# A nanobody against a toxin-antitoxin translational repressor

This site asked a binder to cover hydrophobic side chains on a helix while accommodating the charged and polar groups around them. The target was the cytotoxic translational repressor of a toxin-antitoxin stability system from Verrucomicrobiota.

Target sequence: MYQVNFSDQAMRALGKLPTLEQMEVVEAFSSLTPEDLLAGRSDLGSVRRAGHTYHRLRVGEFRIYFEAKEGSLMAHYVLHRHTFADFAFRSHLPFADDEERLEQEGGFWKYLDEPKP

Starting nanobody: EVQLVESGGGLVQPGGSLTLSCAASGFSIERNFMAWYRQAPGKKRELVAGIISGAIKFYMDSVKGRFTISRDNAKNSVYLQMNSLRAEDTAVYYCATKIVRRSGGTSRVYALWGQGTLVTVSS

In silico complex, binder last:
């Protein structure tokens, strides 16, 4: 059972979704357990980078990128699977039209690490 | 029919406290995701805090440590305790949930909102 947190940028991204989808994303994310993160669930993925382990949860059309630390979760960003290319363009990243391509970009993970206004 | 009714808003000075209440009727809150949203003048409605099954709670970063969401299943009510209030907390606060309604072999999901309660933080 985790304490759940959202960064300011994750909250702004969440706020762009229709309300029902906001509720579904938050509910699915908040329901994660430590056992879920250890299991090979098809809706979860992870990557180790620069001493961090980042996770991705799929909720319908959305992807939540987060870290888990000492009983808490921190959501860094929320993306719609059809907006990866637009996100990459706006963020000055190489073209990526799916989560696999985007998640291979080191610049994407840097984007998630850096504070944003 | 299902309904949410907020109460407890008012005028308070910076650093003050308020407790908001949300009474639900027509459904049980026990197994529902319940949330507080707020809308300041000229801004989009934003998620402030939520509570889900097993009493799992979450908060937007700017209110963490100052606001506490809780529920009382016996009273079918959700609360938002707001401490150390700031001018930027001024907003209409709404209680919300999602409702699943089955009809004719199909399911429909919709957001249920209360009418809101105004919180003004001003000296």

All structures and binding effects were computed, not measured, with each outcome reflecting a prediction of interface quality. Numbering is sequential along each chain, not by an antibody scheme, and residues belong to the nanobody unless marked as the target's.

Initially, Phe33 in CDR1 lay against target Met23 and Val26, while Ile52, Ile56 and Phe58 made hydrophobic contacts from CDR2. Lys98 in CDR3 formed a salt bridge with target Glu27, and framework Tyr37 and Trp113 covered target Thr19. Each design was built from and compared with the best so far, called the reference.

## p.Phe33Ile, p.Gly54Lys, p.Tyr59Leu and p.Ala111Tyr

With these substitutions, the nanobody was predicted to bind much more weakly than the starting reference. Phe33 had covered target Met23 and Val26, Ala111 had grazed the same helix, and Gly54 and Tyr59 had lacked steady contacts. No reliable pose emerged to show which change mattered.

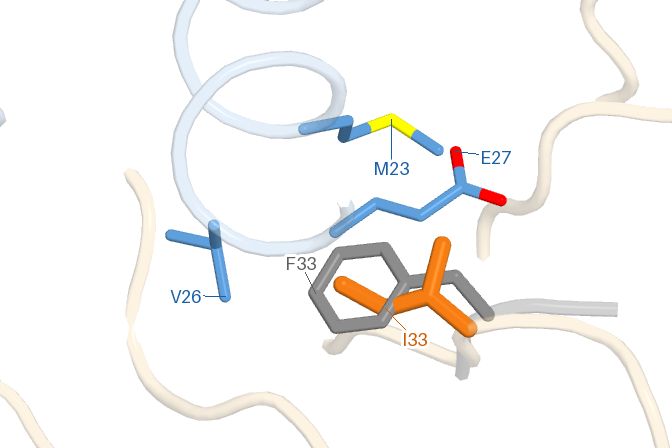
The p.Phe33Ile substitution beside target Met23, Val26 and Glu27, with the old side chain gray, the new one orange and target residues blue. Dashes in these pictures mark polar contacts in a single prediction; only those that persist from model to model count as bonds in the text.

## p.Arg31Asn and p.Phe58Leu

This pair left predicted binding about the same and was not kept. Position 31 had no steady contact before or after. Leu58 retained target Val26 and exchanged target Phe6 for Met11, suggesting that this hydrophobic patch did not require an aromatic partner.

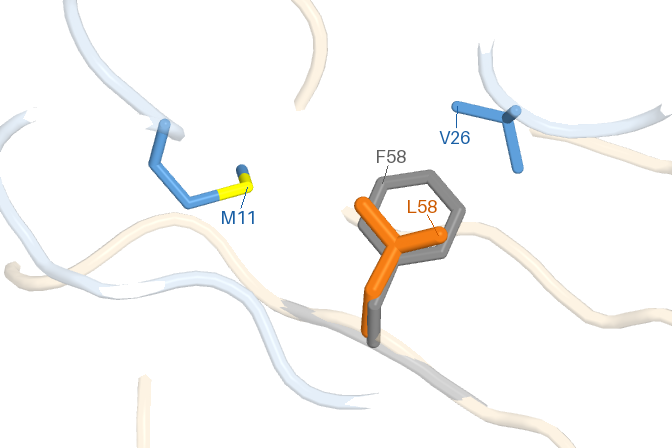
The p.Phe58Leu substitution with target Met11 and Val26, the old binder overlaid on the new pose.

## p.Ile56Ser

The p.Ile56Ser design was predicted to bind more tightly and became the reference. Ile56 had rested against target Met1 and Ser30. Serine kept the latter contact and added a hydrogen bond to that residue's backbone, while Ile52 reached target Ser31 and Trp113 reached target Met23. A small hydroxyl-bearing side chain apparently suited the exposed backbone here.

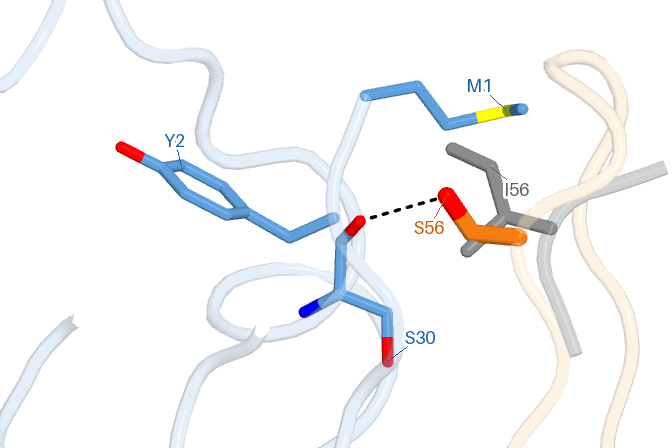
The p.Ile56Ser substitution near target Met1, Tyr2 and Ser30.

## p.Lys98Trp

With p.Lys98Trp, the nanobody was predicted to bind worse. Lysine had stretched along target Leu20, Met23 and Glu24 and paired its charge with target Glu27. The design could not be placed confidently, but a bulky, neutral indole cannot supply that salt bridge, a plausible reason for the loss.

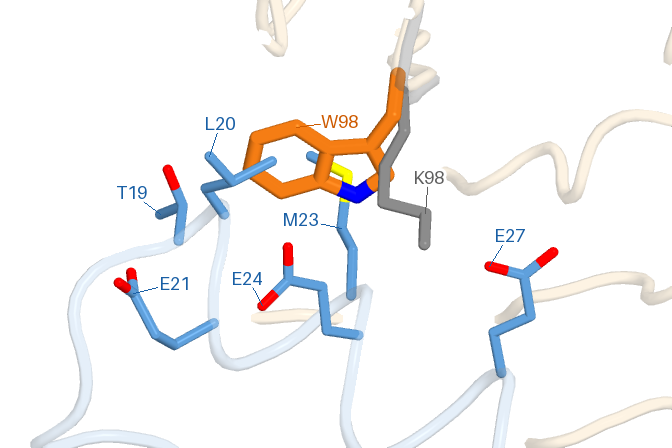
The p.Lys98Trp design overlaid on the earlier pose, near target Leu20, Met23, Glu24 and Glu27.

## p.Phe33Leu and p.Thr97Tyr

This design was predicted to bind more weakly, and it adopted a different pose. Phe33 had spanned target Met23, Val26 and Glu27, whereas leucine reached only the methionine. Thr97 had grazed target Met23, and tyrosine found no steady partner. Reduced coverage of the helix may have mattered, though neither substitution was tested alone.

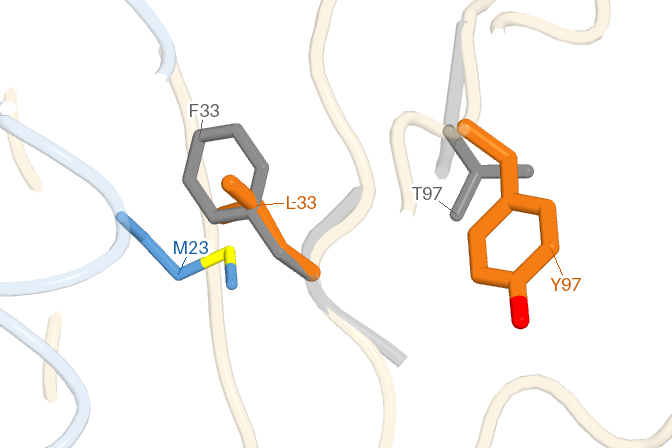
The p.Phe33Leu and p.Thr97Tyr substitutions with target Met23, the old binder overlaid on the new pose.

## p.Gly54Asn and p.Phe58Leu

Carrying this pair, the nanobody was predicted to bind much more tightly, and both substitutions joined Ser56 in the reference. Gly54 had only brushed target Met1, but Asn54 hydrogen-bonded to the backbone of target Tyr2. Leu58 covered target Phe6, Met11 and Val26, as phenylalanine had.

Ser56 moved its hydrogen bond from the backbone of target Ser30 to that of target Val4, and Ile52 traded target Glu27 and Ser31 for Val4 and Val26. CDR2 thus engaged the target's N-terminal strand. The earlier neutral result with Leu58 pointed toward Asn54 as the cause, but the backgrounds differed, so this remained an inference.

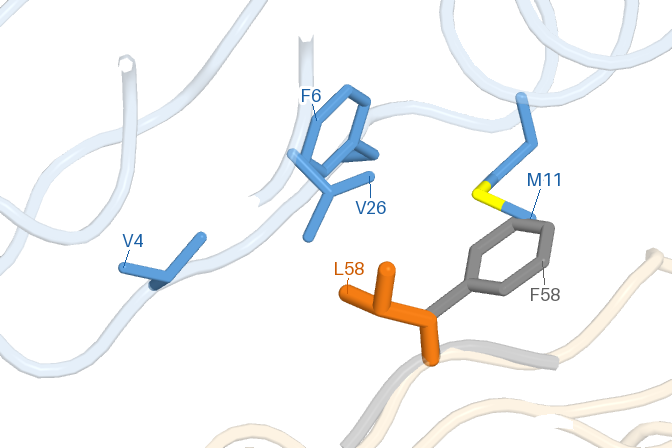
The p.Phe58Leu substitution among target Val4, Phe6, Met11 and Val26, the old binder overlaid on the new pose.

## p.Thr97Ser and p.Tyr110Ile

The resulting design was predicted to bind much worse. Positions 97 and 110 still only skimmed target Met23 and Leu20, respectively, so local contacts offered no explanation. However, the pose shifted: despite new contacts elsewhere, Asn54 lost its backbone hydrogen bond and Ile52 left target Val4 and Val26. The cost may have arisen indirectly, in CDR2.

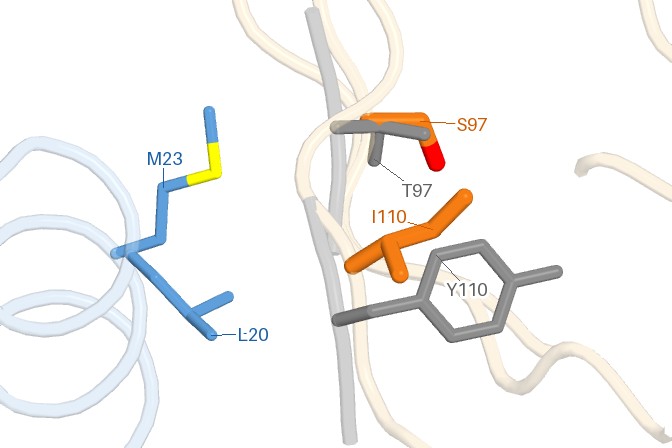
The p.Thr97Ser and p.Tyr110Ile substitutions with target Leu20 and Met23.

## p.Ile52Tyr and p.Lys98Glu

Together, these gave a design predicted to bind far more weakly, with no dependable pose. Glutamate put a negative charge where Lys98 had paired with target Glu27. Tyrosine added bulk where Ile52 had fitted against target Val4, Val26 and Ser30. Repulsion, crowding or both could have been responsible.

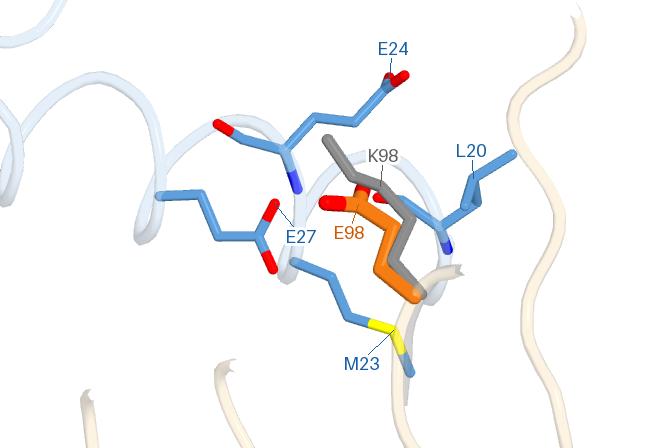
The p.Lys98Glu substitution overlaid on the earlier pose, beside target Leu20, Met23, Glu24 and Glu27.

## p.Asn32His, p.Ile52Val, p.Lys98Ala and p.Tyr110Glu

This combination was predicted to bind much worse. Ala98 lacked the salt bridge and retained only target Met23, Val52 retained only target Ser30, and Val109 lost target Leu20. His32 and Glu110 were marginal contacts. Shortening interface side chains probably contributed, although their effects could not be separated.

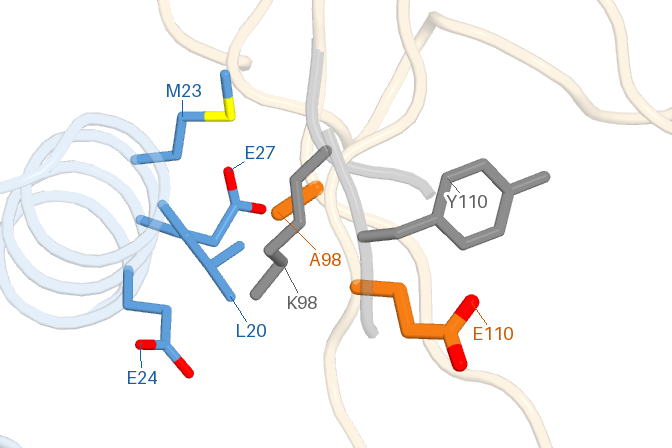
The p.Lys98Ala and p.Tyr110Glu substitutions with target Leu20, Met23, Glu24 and Glu27.

## p.Glu30Ser, p.Ile52Leu, p.Val109Ser and p.Ala111Val

This design was predicted to bind better, and all four substitutions entered the reference. Ala111 had contacted only target Met23, whereas valine also reached target Thr19 and Leu20. Leu52 preserved isoleucine's contacts, Ser109 largely released target Leu20, and position 30 still had no steady partner. Phe33 lost target Glu27. Broader hydrophobic coverage by Val111 was a plausible source of the gain, but it was not isolated.

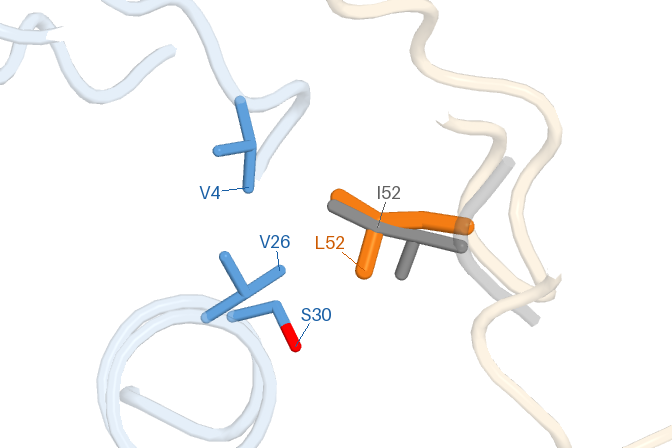
The p.Ile52Leu substitution against target Val4, Val26 and Ser30.

## p.Ser109Asn

Predicted binding was essentially unchanged by p.Ser109Asn, so serine stayed. Asparagine turned glancing contacts into packing against target Leu20 and a hydrogen bond to target Glu24. Such a bond may yield little when it merely replaces bonds to water.

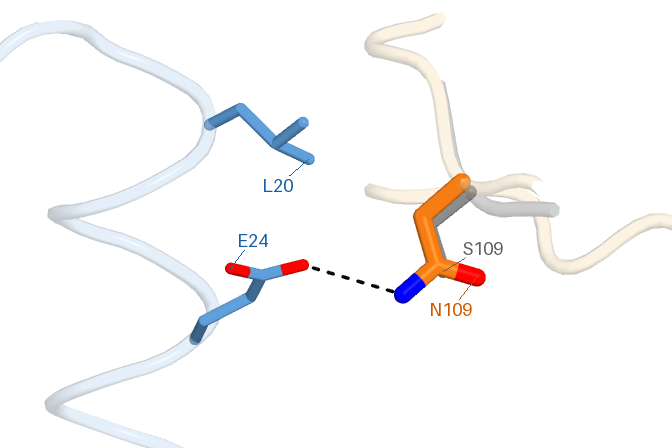
The p.Ser109Asn substitution beside target Leu20 and Glu24.

## p.Leu52Tyr, p.Asn54Phe, p.Ser56Gly and p.Lys98Leu

With this set, the nanobody was predicted to bind much more weakly. Tyr52 added target Phe6, Phe54 rested on target Met1, and Leu98 still lay along the helix. But the hydrogen bonds from positions 54 and 56 disappeared, as did the salt bridges from Lys98 to target Glu27 and Asp61 to target Arg12. Hydrophobic contact apparently could not replace these polar interactions.

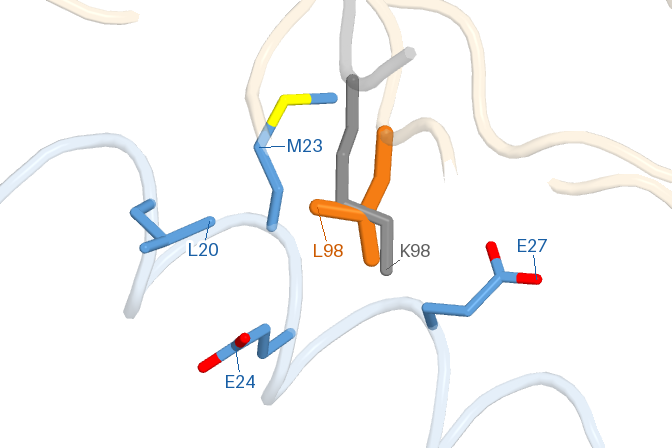
The p.Lys98Leu substitution with target Leu20, Met23, Glu24 and Glu27.

## p.Ser28Thr, p.Ala55Gly, p.Arg108Glu and p.Ser109Thr

This design was predicted to bind about as well as the reference and was not adopted. Thr109 settled against target Leu20. Positions 28, 55 and 108 lacked steady contacts in either form, which may explain why even a charge reversal was tolerated.

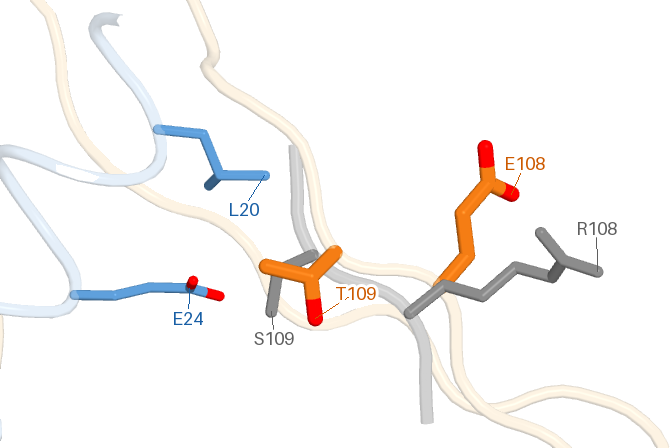
The p.Ser109Thr and p.Arg108Glu substitutions with target Leu20 and Glu24.

## p.Ser56Tyr

The p.Ser56Tyr design was predicted to bind worse. Serine had hydrogen-bonded to target Gln3 and the backbone of target Val4. Tyrosine lay against target Val4 and Asn5, bonding to the latter instead. Its hydroxyl probably sat too far from the main chain to reproduce serine's close fit.

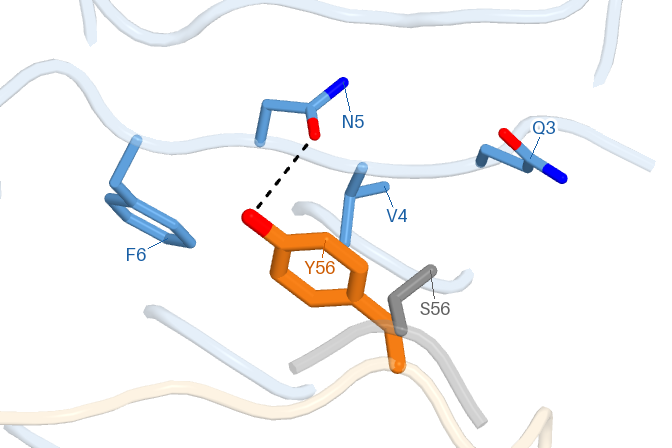
The p.Ser56Tyr substitution along target Gln3, Val4, Asn5 and Phe6.

## p.Arg102Ser

After p.Arg102Ser, predicted binding was similar, and the reference stood. Neither side chain contacted the target steadily, suggesting that this CDR3 charge contributed little.

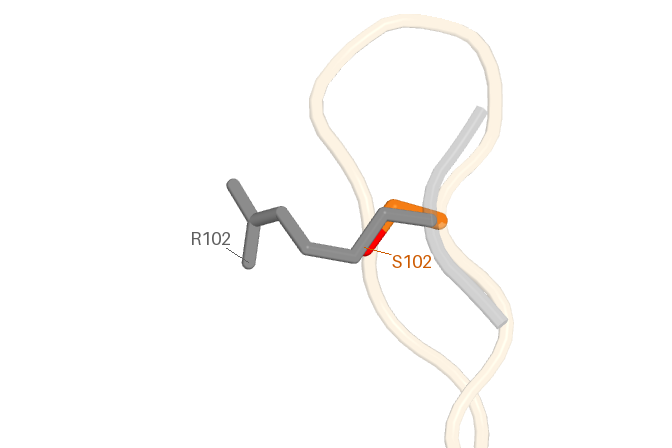
The p.Arg102Ser substitution, with no target residue close enough to draw.

## p.Ala96Trp

The nanobody bearing p.Ala96Trp was predicted to bind far worse. Alanine had scarcely reached target Met23, and the design yielded no trustworthy pose. Tryptophan may have crowded either the interface or the base of CDR3, since a light contact need not mean spare room.

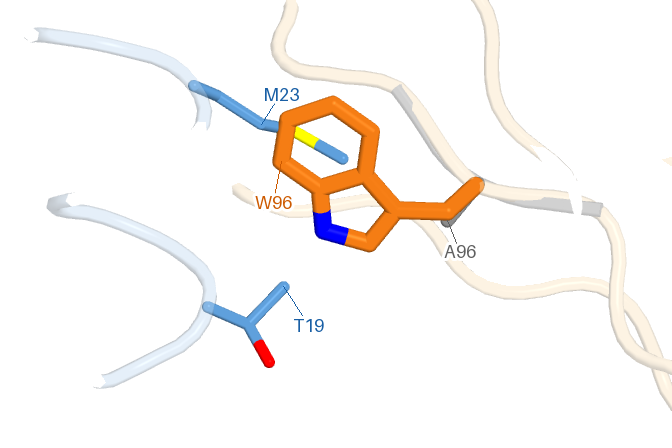
The p.Ala96Trp design overlaid on the earlier pose, near target Thr19 and Met23.

## p.Ser56Tyr and p.Ser109Phe

This pair produced a design predicted to bind much more weakly. Tyr56 leaned on target Tyr2 and Gln3 without serine's hydrogen bonds, and Phe109 met target Leu20. Asn54 lost its backbone bond, Leu52 lost target Val4 and Leu58 lost target Phe6. The decline exceeded that for p.Ser56Tyr alone, implying an added cost from Phe109 in this combination.

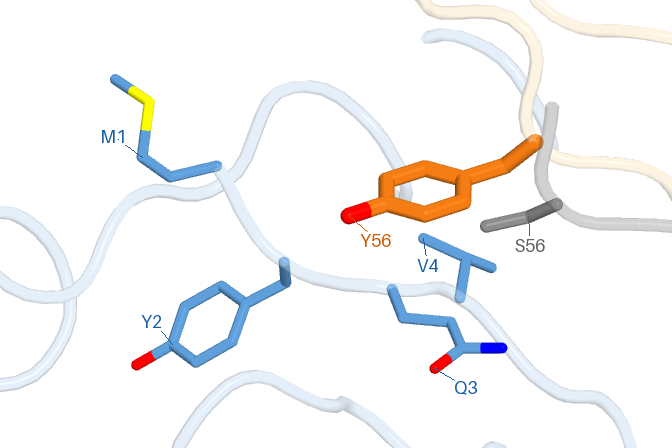
The p.Ser56Tyr substitution near target Met1, Tyr2, Gln3 and Val4.

## p.Tyr110His

The p.Tyr110His design was predicted to bind about equally well and was not retained. Both rings only grazed target Leu20, consistent with a peripheral position accepting another aromatic side chain.

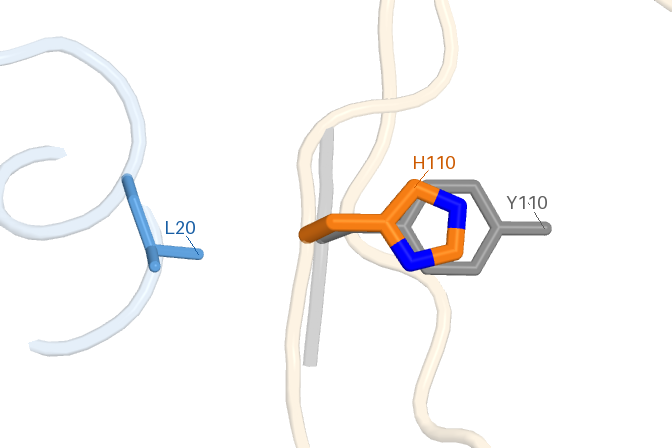
The p.Tyr110His substitution beside target Leu20.

## The resulting nanobody and what the predictions favored

The best design carried p.Glu30Ser, p.Ile52Leu, p.Gly54Asn, p.Ile56Ser, p.Phe58Leu, p.Val109Ser and p.Ala111Val. It was predicted to bind much more tightly than the starting nanobody, with a confidently modelled interface.

Final sequence: EVQLVESGGGLVQPGGSLTLSCAASGFSISRNFMAWYRQAPGKKRELVAGILSNASKLYMDSVKGRFTISRDNAKNSVYLQMNSLRAEDTAVYYCATKIVRRSGGTSRSYVLWGQGTLVTVSS

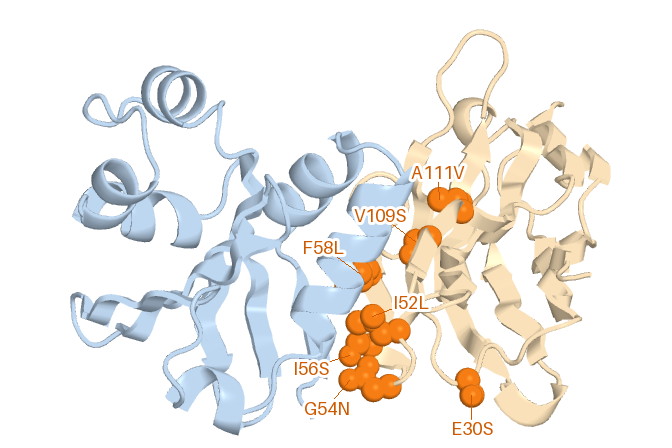
The whole final complex, with the target pale blue, the nanobody pale orange and side chains differing from the start as orange spheres.

Along the target helix, the predictions favored hydrophobic cover from Phe33, Tyr37, Val111 and Trp113, together with Lys98, whose long chain and positive tip suited target Met23 and Glu27. At the target's N-terminal strand, they favored small polar side chains, Asn54 and Ser56, that could bond to backbone. Between strand and helix, medium-sized hydrophobic residues, Leu52 and Leu58, sufficed. Framework Asp61 and Lys64 paired with target Arg12 and Asp8, though neither was varied.

The predictions argued against bulky aromatics at positions 56 and 96. Every design replacing Lys98 or Phe33 also fared worse, usually alongside other substitutions. Extra contacts at position 109 brought no predicted gain, and even peripheral changes could be costly when the modelled pose drew CDR2 off the target strand.